# Designing a nanobody against an ArnR1-like winged helix protein

The target was an ArnR1-like winged helix-turn-helix domain-containing protein from Nitrosopumilus sp.

Target sequence: MRSRTSFTRNSNIIKSTKLQGDIVENVLLICKKELAIDDLSSEIQSKMQLSYKHLKKYMVHLIDYELITYNGQRKVFLIEDEGLELLDWINREKDEEMIDSEDILITIEKESQKLI

Starting nanobody, numbered sequentially along the chain: EVQLVESGGGLVQAGDSLRLSCTASGRTSSIFAMAWFRQAPGKEREFVSVIGWSRGRTDYADSVRGRFSISADSAKNTVYLQMNSLKPEDTAVYYCAVGRPPGGPRLRSLESYAHWGQGTQVTVSS

Co-folded model of the target and the binder:
Amino acid sequence: MRSRTSFTRNSNIIKSTKLQGDIVENVLLICKKELAIDDLSSEIQSKMQLSYKHLKKYMVHLIDYELITYNGQRKVFLIEDEGLELLDWINREKDEEMIDSEDILITIEKESQKLI
Amino acid sequence: EVQLVESGGGLVQAGDSLRLSCTASGRTSSIFAMAWFRQAPGKEREFVSVIGWSRGRTDYADSVRGRFSISADSAKNTVYLQMNSLKPEDTAVYYCAVGRPPGGPRLRSLESYAHWGQGTQVTVSS
Repeated sequence: MRSRTSFTRNSNIIKSTKLQGDIVENVLLICKKELAIDDLSSEIQSKMQLSYKHLKKYMVHLIDYELITYNGQRKVFLIEDEGLELLDWINREKDEEMIDSEDILITIEKESQKLI
Repeated sequence: EVQLVESGGGLVQAGDSLRLSCTASGRTSSIFAMAWFRQAPGKEREFVSVIGWSRGRTDYADSVRGRFSISADSAKNTVYLQMNSLKPEDTAVYYCAVGRPPGGPRLRSLESYAHWGQGTQVTVSS
């Protein structure tokens, strides 16, 4: 009976994707270094096992939410103020729940139509 | 769980000012952003303003930019909406809401909000 019930216009479910908090956190922190994609990828590889394809999917989401941006003149990725806000929130969640970033899931809402 | 209580609504005349408050209680450490939405009779609920909880970044609907100002007192878990130069078209029920990460431009959308207050009526007479 808990909140597993979905919103529906006519019994539809809003579909969502979960991003792993440790990946989000590390990409955002490394974007503070203002790196080109190859250097950014190398920095991520030094910290975790993450394929280039998988990294690109995360970065597409982070750009779509305007948490990071690409500066074409400098050819580097930059963290945005919203990305810093998310980092602050991740830190509060870790402290409050006494957990690590890999235990945090960040929900990306995707448009989806599903009747009952 | 987070509970939200709005206050400060009322009946005013065009050109007047009014200040709304929304106080959060319960599990407030998980607040990512707080926003104001409004709903006029026969209309859909629409975005008014949002403030990021940690860094204080603000955003406003074009219809209120320059007239409304959002602020927060995190020590009191309270967000304020200062509404100046009120117009009859500002008449609505005003709702406070807690936004979920990851934020960004999606904080203008209803789908980014899971916890809502009961609303406070603002009526602006001509």

Nothing here was measured; every structure and outcome is a computed prediction.

1. The first variant combined S30N in the binder's CDR1 loop with R57F in CDR2. S30 had made a backbone hydrogen bond to target W89, and R57 a salt bridge with target E82. Against the starting design, which served as the template, the predicted outcome was a wash, and neither replacement was kept. N30 preserved the bond, while F57 lay against target E82 and E85, perhaps making up for the lost salt bridge.

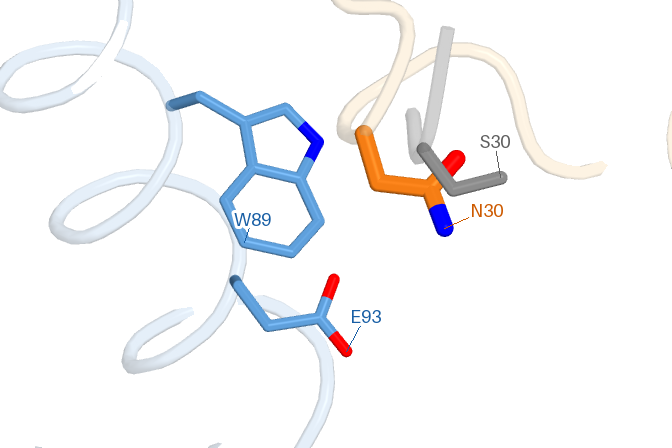
S30N beside target W89 and E93, with the old side chain gray, the new one orange and the target's residues blue. The close-ups each come from a single predicted structure, whose polar contacts are dashed; a bond that most other predictions lack is treated as absent in the text.

2. Next came R27H in CDR1 and E111Y in CDR3. R27 had formed a salt bridge with target E97, while binder E111 only grazed target E109. The variant showed about the same predicted affinity as the template, which stayed in place. H27 hydrogen-bonded to target E96 and Y111 rested on target R9, apparently an even trade.

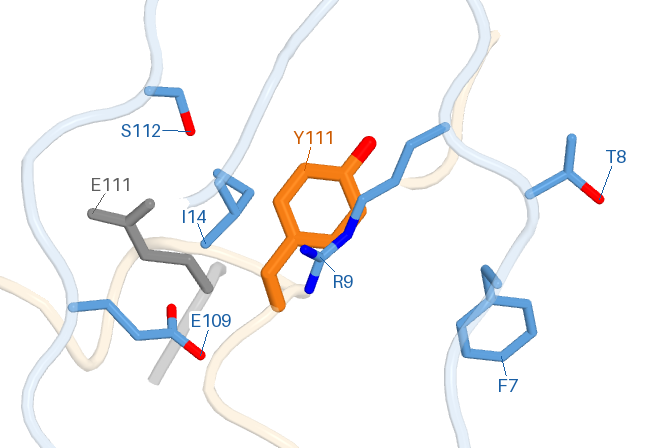
Binder E111Y among target F7, T8, R9, I14, E109 and S112.

3. G52R and G104S replaced two binder glycines. G52, in CDR2, had brushed target E85, and G104, in CDR3, had made a backbone hydrogen bond to target E82. This variant was predicted to be a far weaker binder than the template and was dropped. It could not be placed reliably on the target, so no contacts show which replacement was responsible.

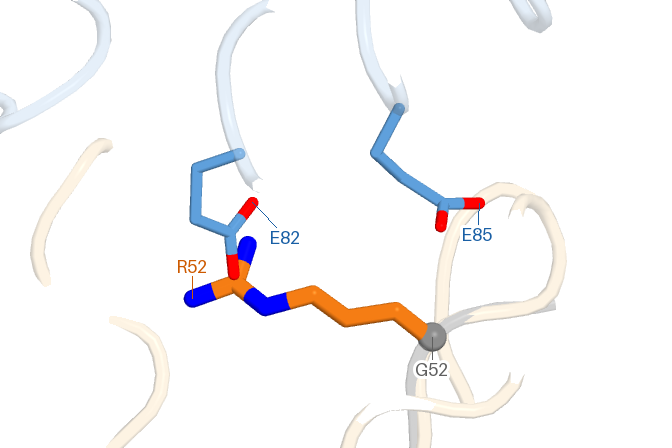
G52R overlaid on the template's pose, near target E82 and E85.

4. S54E was paired with P102E. Binder S54 had hydrogen-bonded to target E85 and D88, and P102 had nestled against target Y65, I106 and I108. According to the prediction, the variant bound far worse than the template, with no dependable pose. Either glutamate could be at fault, since one would face acidic residues and the other a hydrophobic patch.

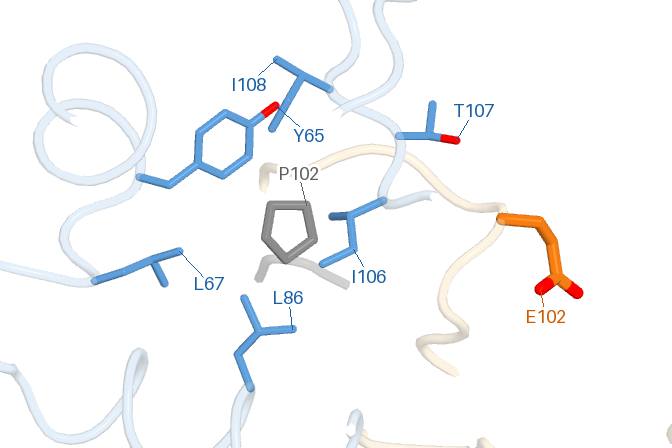
P102E overlaid on the template's pose, with target Y65, L67, L86, I106, T107 and I108.

5. L107R and A114D both changed CDR3, where L107 had skimmed target E82 and A114 had no consistent contact. The predicted result was a gain of affinity, and the variant became the template. R107 formed a salt bridge with target E82, and binder R55 gained one with target D81, while D114 found no steady partner. A positive charge beside this acidic surface is the likely explanation, although the replacements were not tested separately.

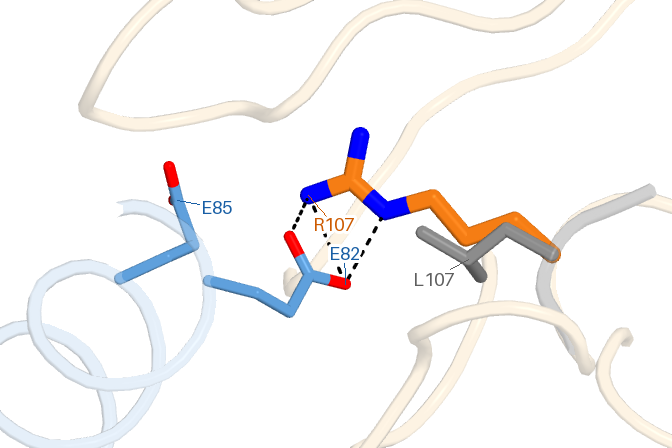
L107R beside target E82 and E85.

6. F32Y added a hydroxyl to a CDR1 ring that had pressed against target E82, E85, L86 and W89. With the new template as the point of comparison, the computed outcome was a large loss. No credible pose emerged. The phenylalanine probably fits too snugly to leave room, or a suitable hydrogen-bonding partner, for an extra polar group.

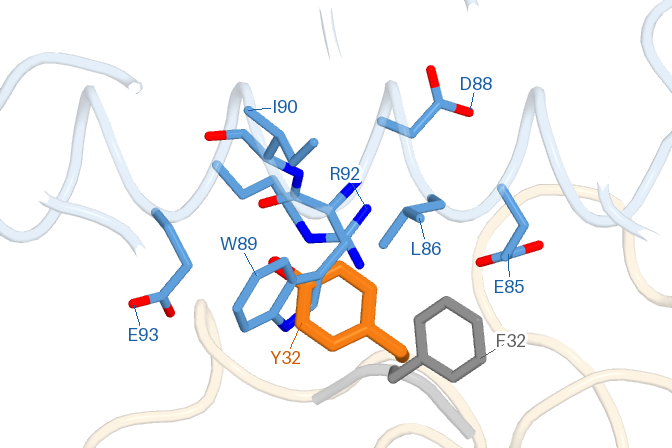
F32Y overlaid on the template's pose, among target residues including E85, L86 and W89.

7. R57G removed a binder side chain that by now only grazed target D81 and E82. In comparison to the template, modelled affinity hardly changed, and the arginine was retained. G57 made no lasting contact, and binder R55 lost its salt bridge with target D81, suggesting that neither interaction mattered much.

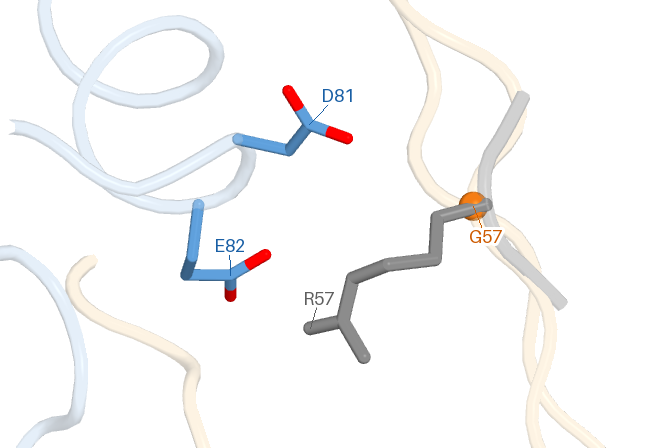
R57G beside target D81 and E82.

8. This variant joined F32Y to R57Q, altering both the ring seated on target L86 and W89 and the arginine near target D81 and E82. It was predicted to be much the weaker binder, with no trustworthy pose. Since F32Y alone had done the same to the template, the tyrosine was the likely cause.

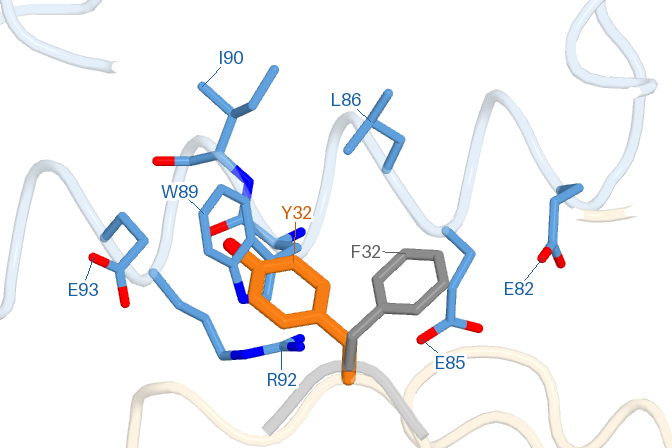
F32Y overlaid on the template's pose, with target residues including E82, L86 and W89.

9. F32Y was then combined with S54Y. Binder F32 had sat against target L86 and W89, and S54 had bonded to target E85 and D88. The prediction had this variant binding far worse than the template, again without a settled pose. Because F32Y could account for that alone, little can be concluded about Y54.

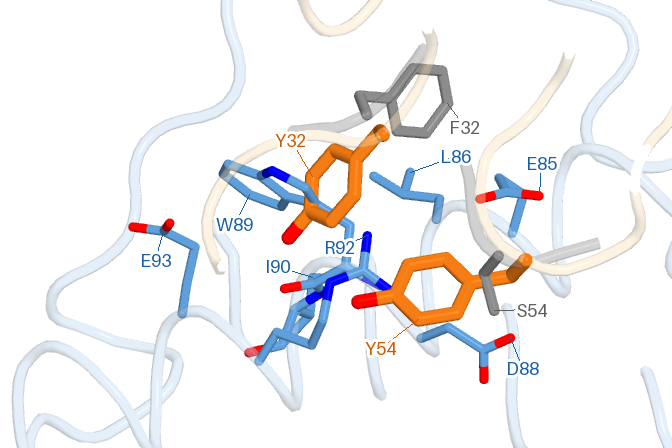
F32Y and S54Y overlaid on the template's pose, near target residues including E85, L86, D88 and W89.

10. S109V changed a CDR3 serine that had no consistent contact with the target. The predicted result was a large loss of affinity relative to the template, and the binder's placement became uncertain. The contacts do not explain this, though the serine might help shape the loop.

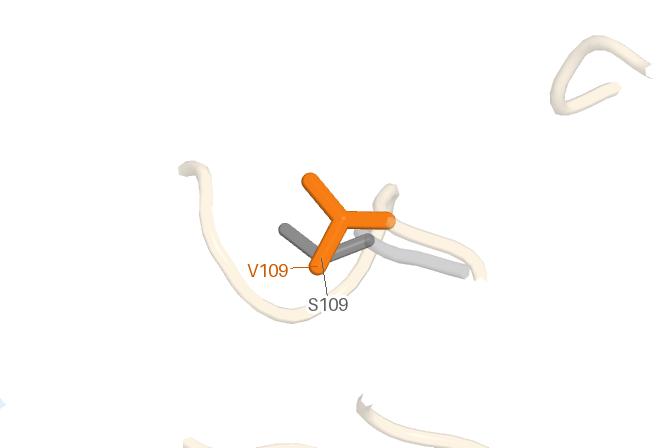
S109V overlaid on the template's pose, with no target residue close enough to draw.

11. G52S put a small polar side chain on the binder glycine next to target E85. Set against the template, the computed outcome was a steep loss, with no reliable pose. A polar group may be poorly accommodated here, or it may have disturbed the shape of CDR2.

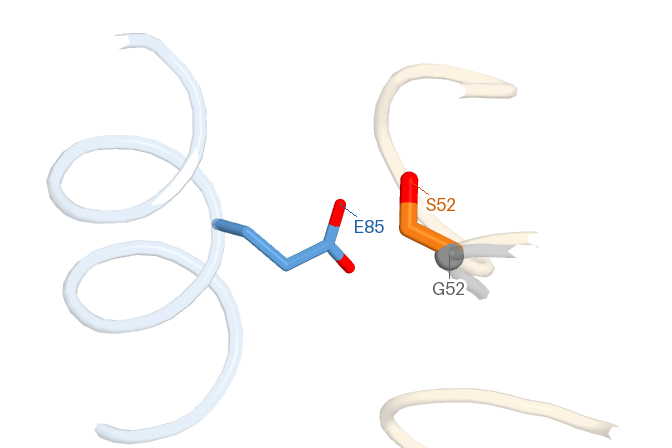
G52S overlaid on the template's pose, beside target E85.

12. G103L replaced a CDR3 glycine that had lightly touched target Y65 and E82. The binder carrying it showed a gain in predicted affinity and became the template. L103 made a backbone hydrogen bond to target E82. Binder P102 also reached target L86, and binder R106 traded its packing on target Y65 for a salt bridge with target E111. The leucine may therefore have helped by reseating the loop.

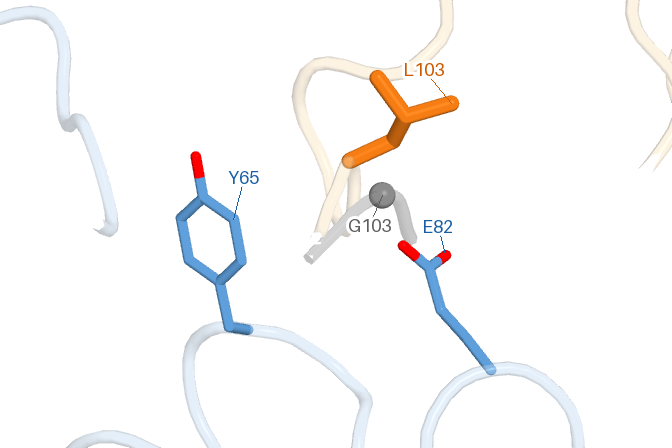
G103L beside target Y65 and E82.

13. G52Y placed a tyrosine where the binder's glycine had just reached target E85. The variant was predicted to be far weaker than the template and was set aside. Y52 did lie against target E82 and E85 and hydrogen-bonded to E82, but binder W53 and S54 each lost a hydrogen bond to E85. Accommodating the tyrosine and its hydroxyl may have cost more than the new contacts returned.

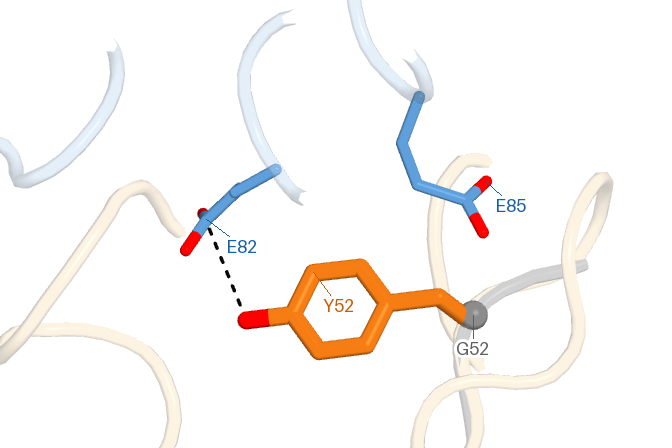
G52Y beside target E82 and E85.

14. M34I came together with G52F. Binder M34 had no steady target contact, and G52 had only its glancing one with target E85. According to the prediction, this variant bound better than the template, and both replacements were carried forward. F52 packed against target E82 and E85, binder S54 lost a hydrogen bond to E85, and I34 stayed out of the interface. Given the results with arginine, serine and tyrosine, position 52 may accept bulk only when it is nonpolar. However, I34 could have helped from within the nanobody, so the credit cannot be assigned.

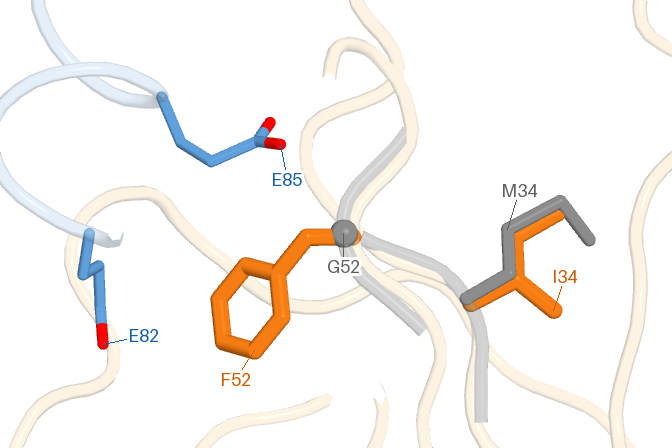
G52F and M34I, with target E82 and E85.

15. F52L and P101L put leucines in place of the binder ring lying on target E82 and E85 and the proline lying on target W89. The predicted result was a loss of affinity, so the template stood. Both leucines kept those partners, but binder S54 exchanged its hydrogen bond to target D88 for others, and P102 left target L86. A flat ring at 52 or a rigid proline at 101 may hold the loops in a better position.

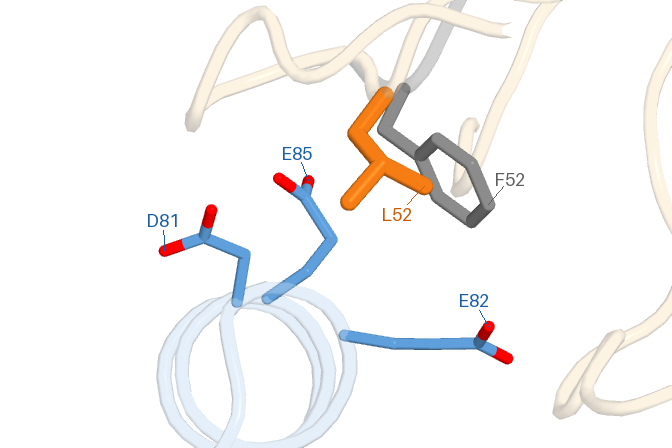
F52L beside target D81, E82 and E85.

The best design was variant 14, carrying M34I, G52F, G103L, L107R and A114D. It was predicted to bind far better than the starting nanobody, with a confidently modelled interface.

Final sequence: EVQLVESGGGLVQAGDSLRLSCTASGRTSSIFAIAWFRQAPGKEREFVSVIFWSRGRTDYADSVRGRFSISADSAKNTVYLQMNSLKPEDTAVYYCAVGRPPLGPRRRSLESYDHWGQGTQVTVSS

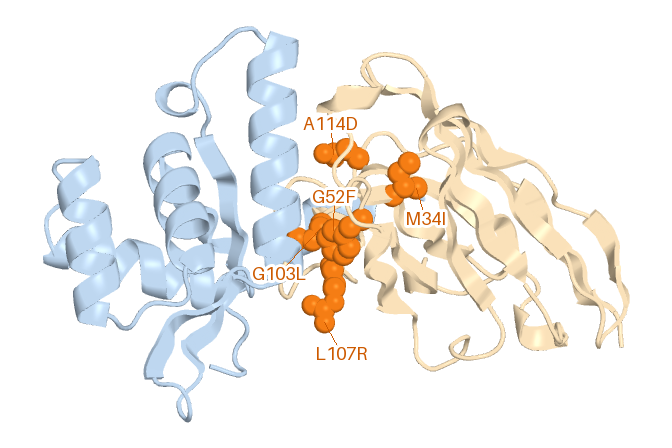
The whole final complex, with the target pale blue, the binder pale orange and the side chains that differ from the start as orange spheres.

The predictions favor a binder with nonpolar contacts surrounded by positive charge. Binder F32 lies on the target helix bearing E82, E85, L86 and W89, joined by F52 (favored in the company of I34) and P101. Binder P102 covers the hydrophobic patch of target Y65, L67, L86, I106 and I108. Backbone hydrogen bonds tie binder residues 29 to 31 to target W89 and R92, and L103 and G104 to target E82, while the small, polar S54 bonds to target D88.

Arginines suit the surrounding acidic surface. In the final model, binder R27 pairs with target E93, E96 and E97, R55 with target D88, R100 with target E109, and R106 with target E111. R107 pairs with target E66 instead of its earlier partner, E82. Not every charge seems essential, since variants lacking R27 or R57 fared about the same.

The predictions argue against tyrosine at binder position 32, polar side chains at 52 and valine at 109. They also disfavor glutamates at 54 and 102 and leucines at 52 and 101, though each of those was tried only as a pair.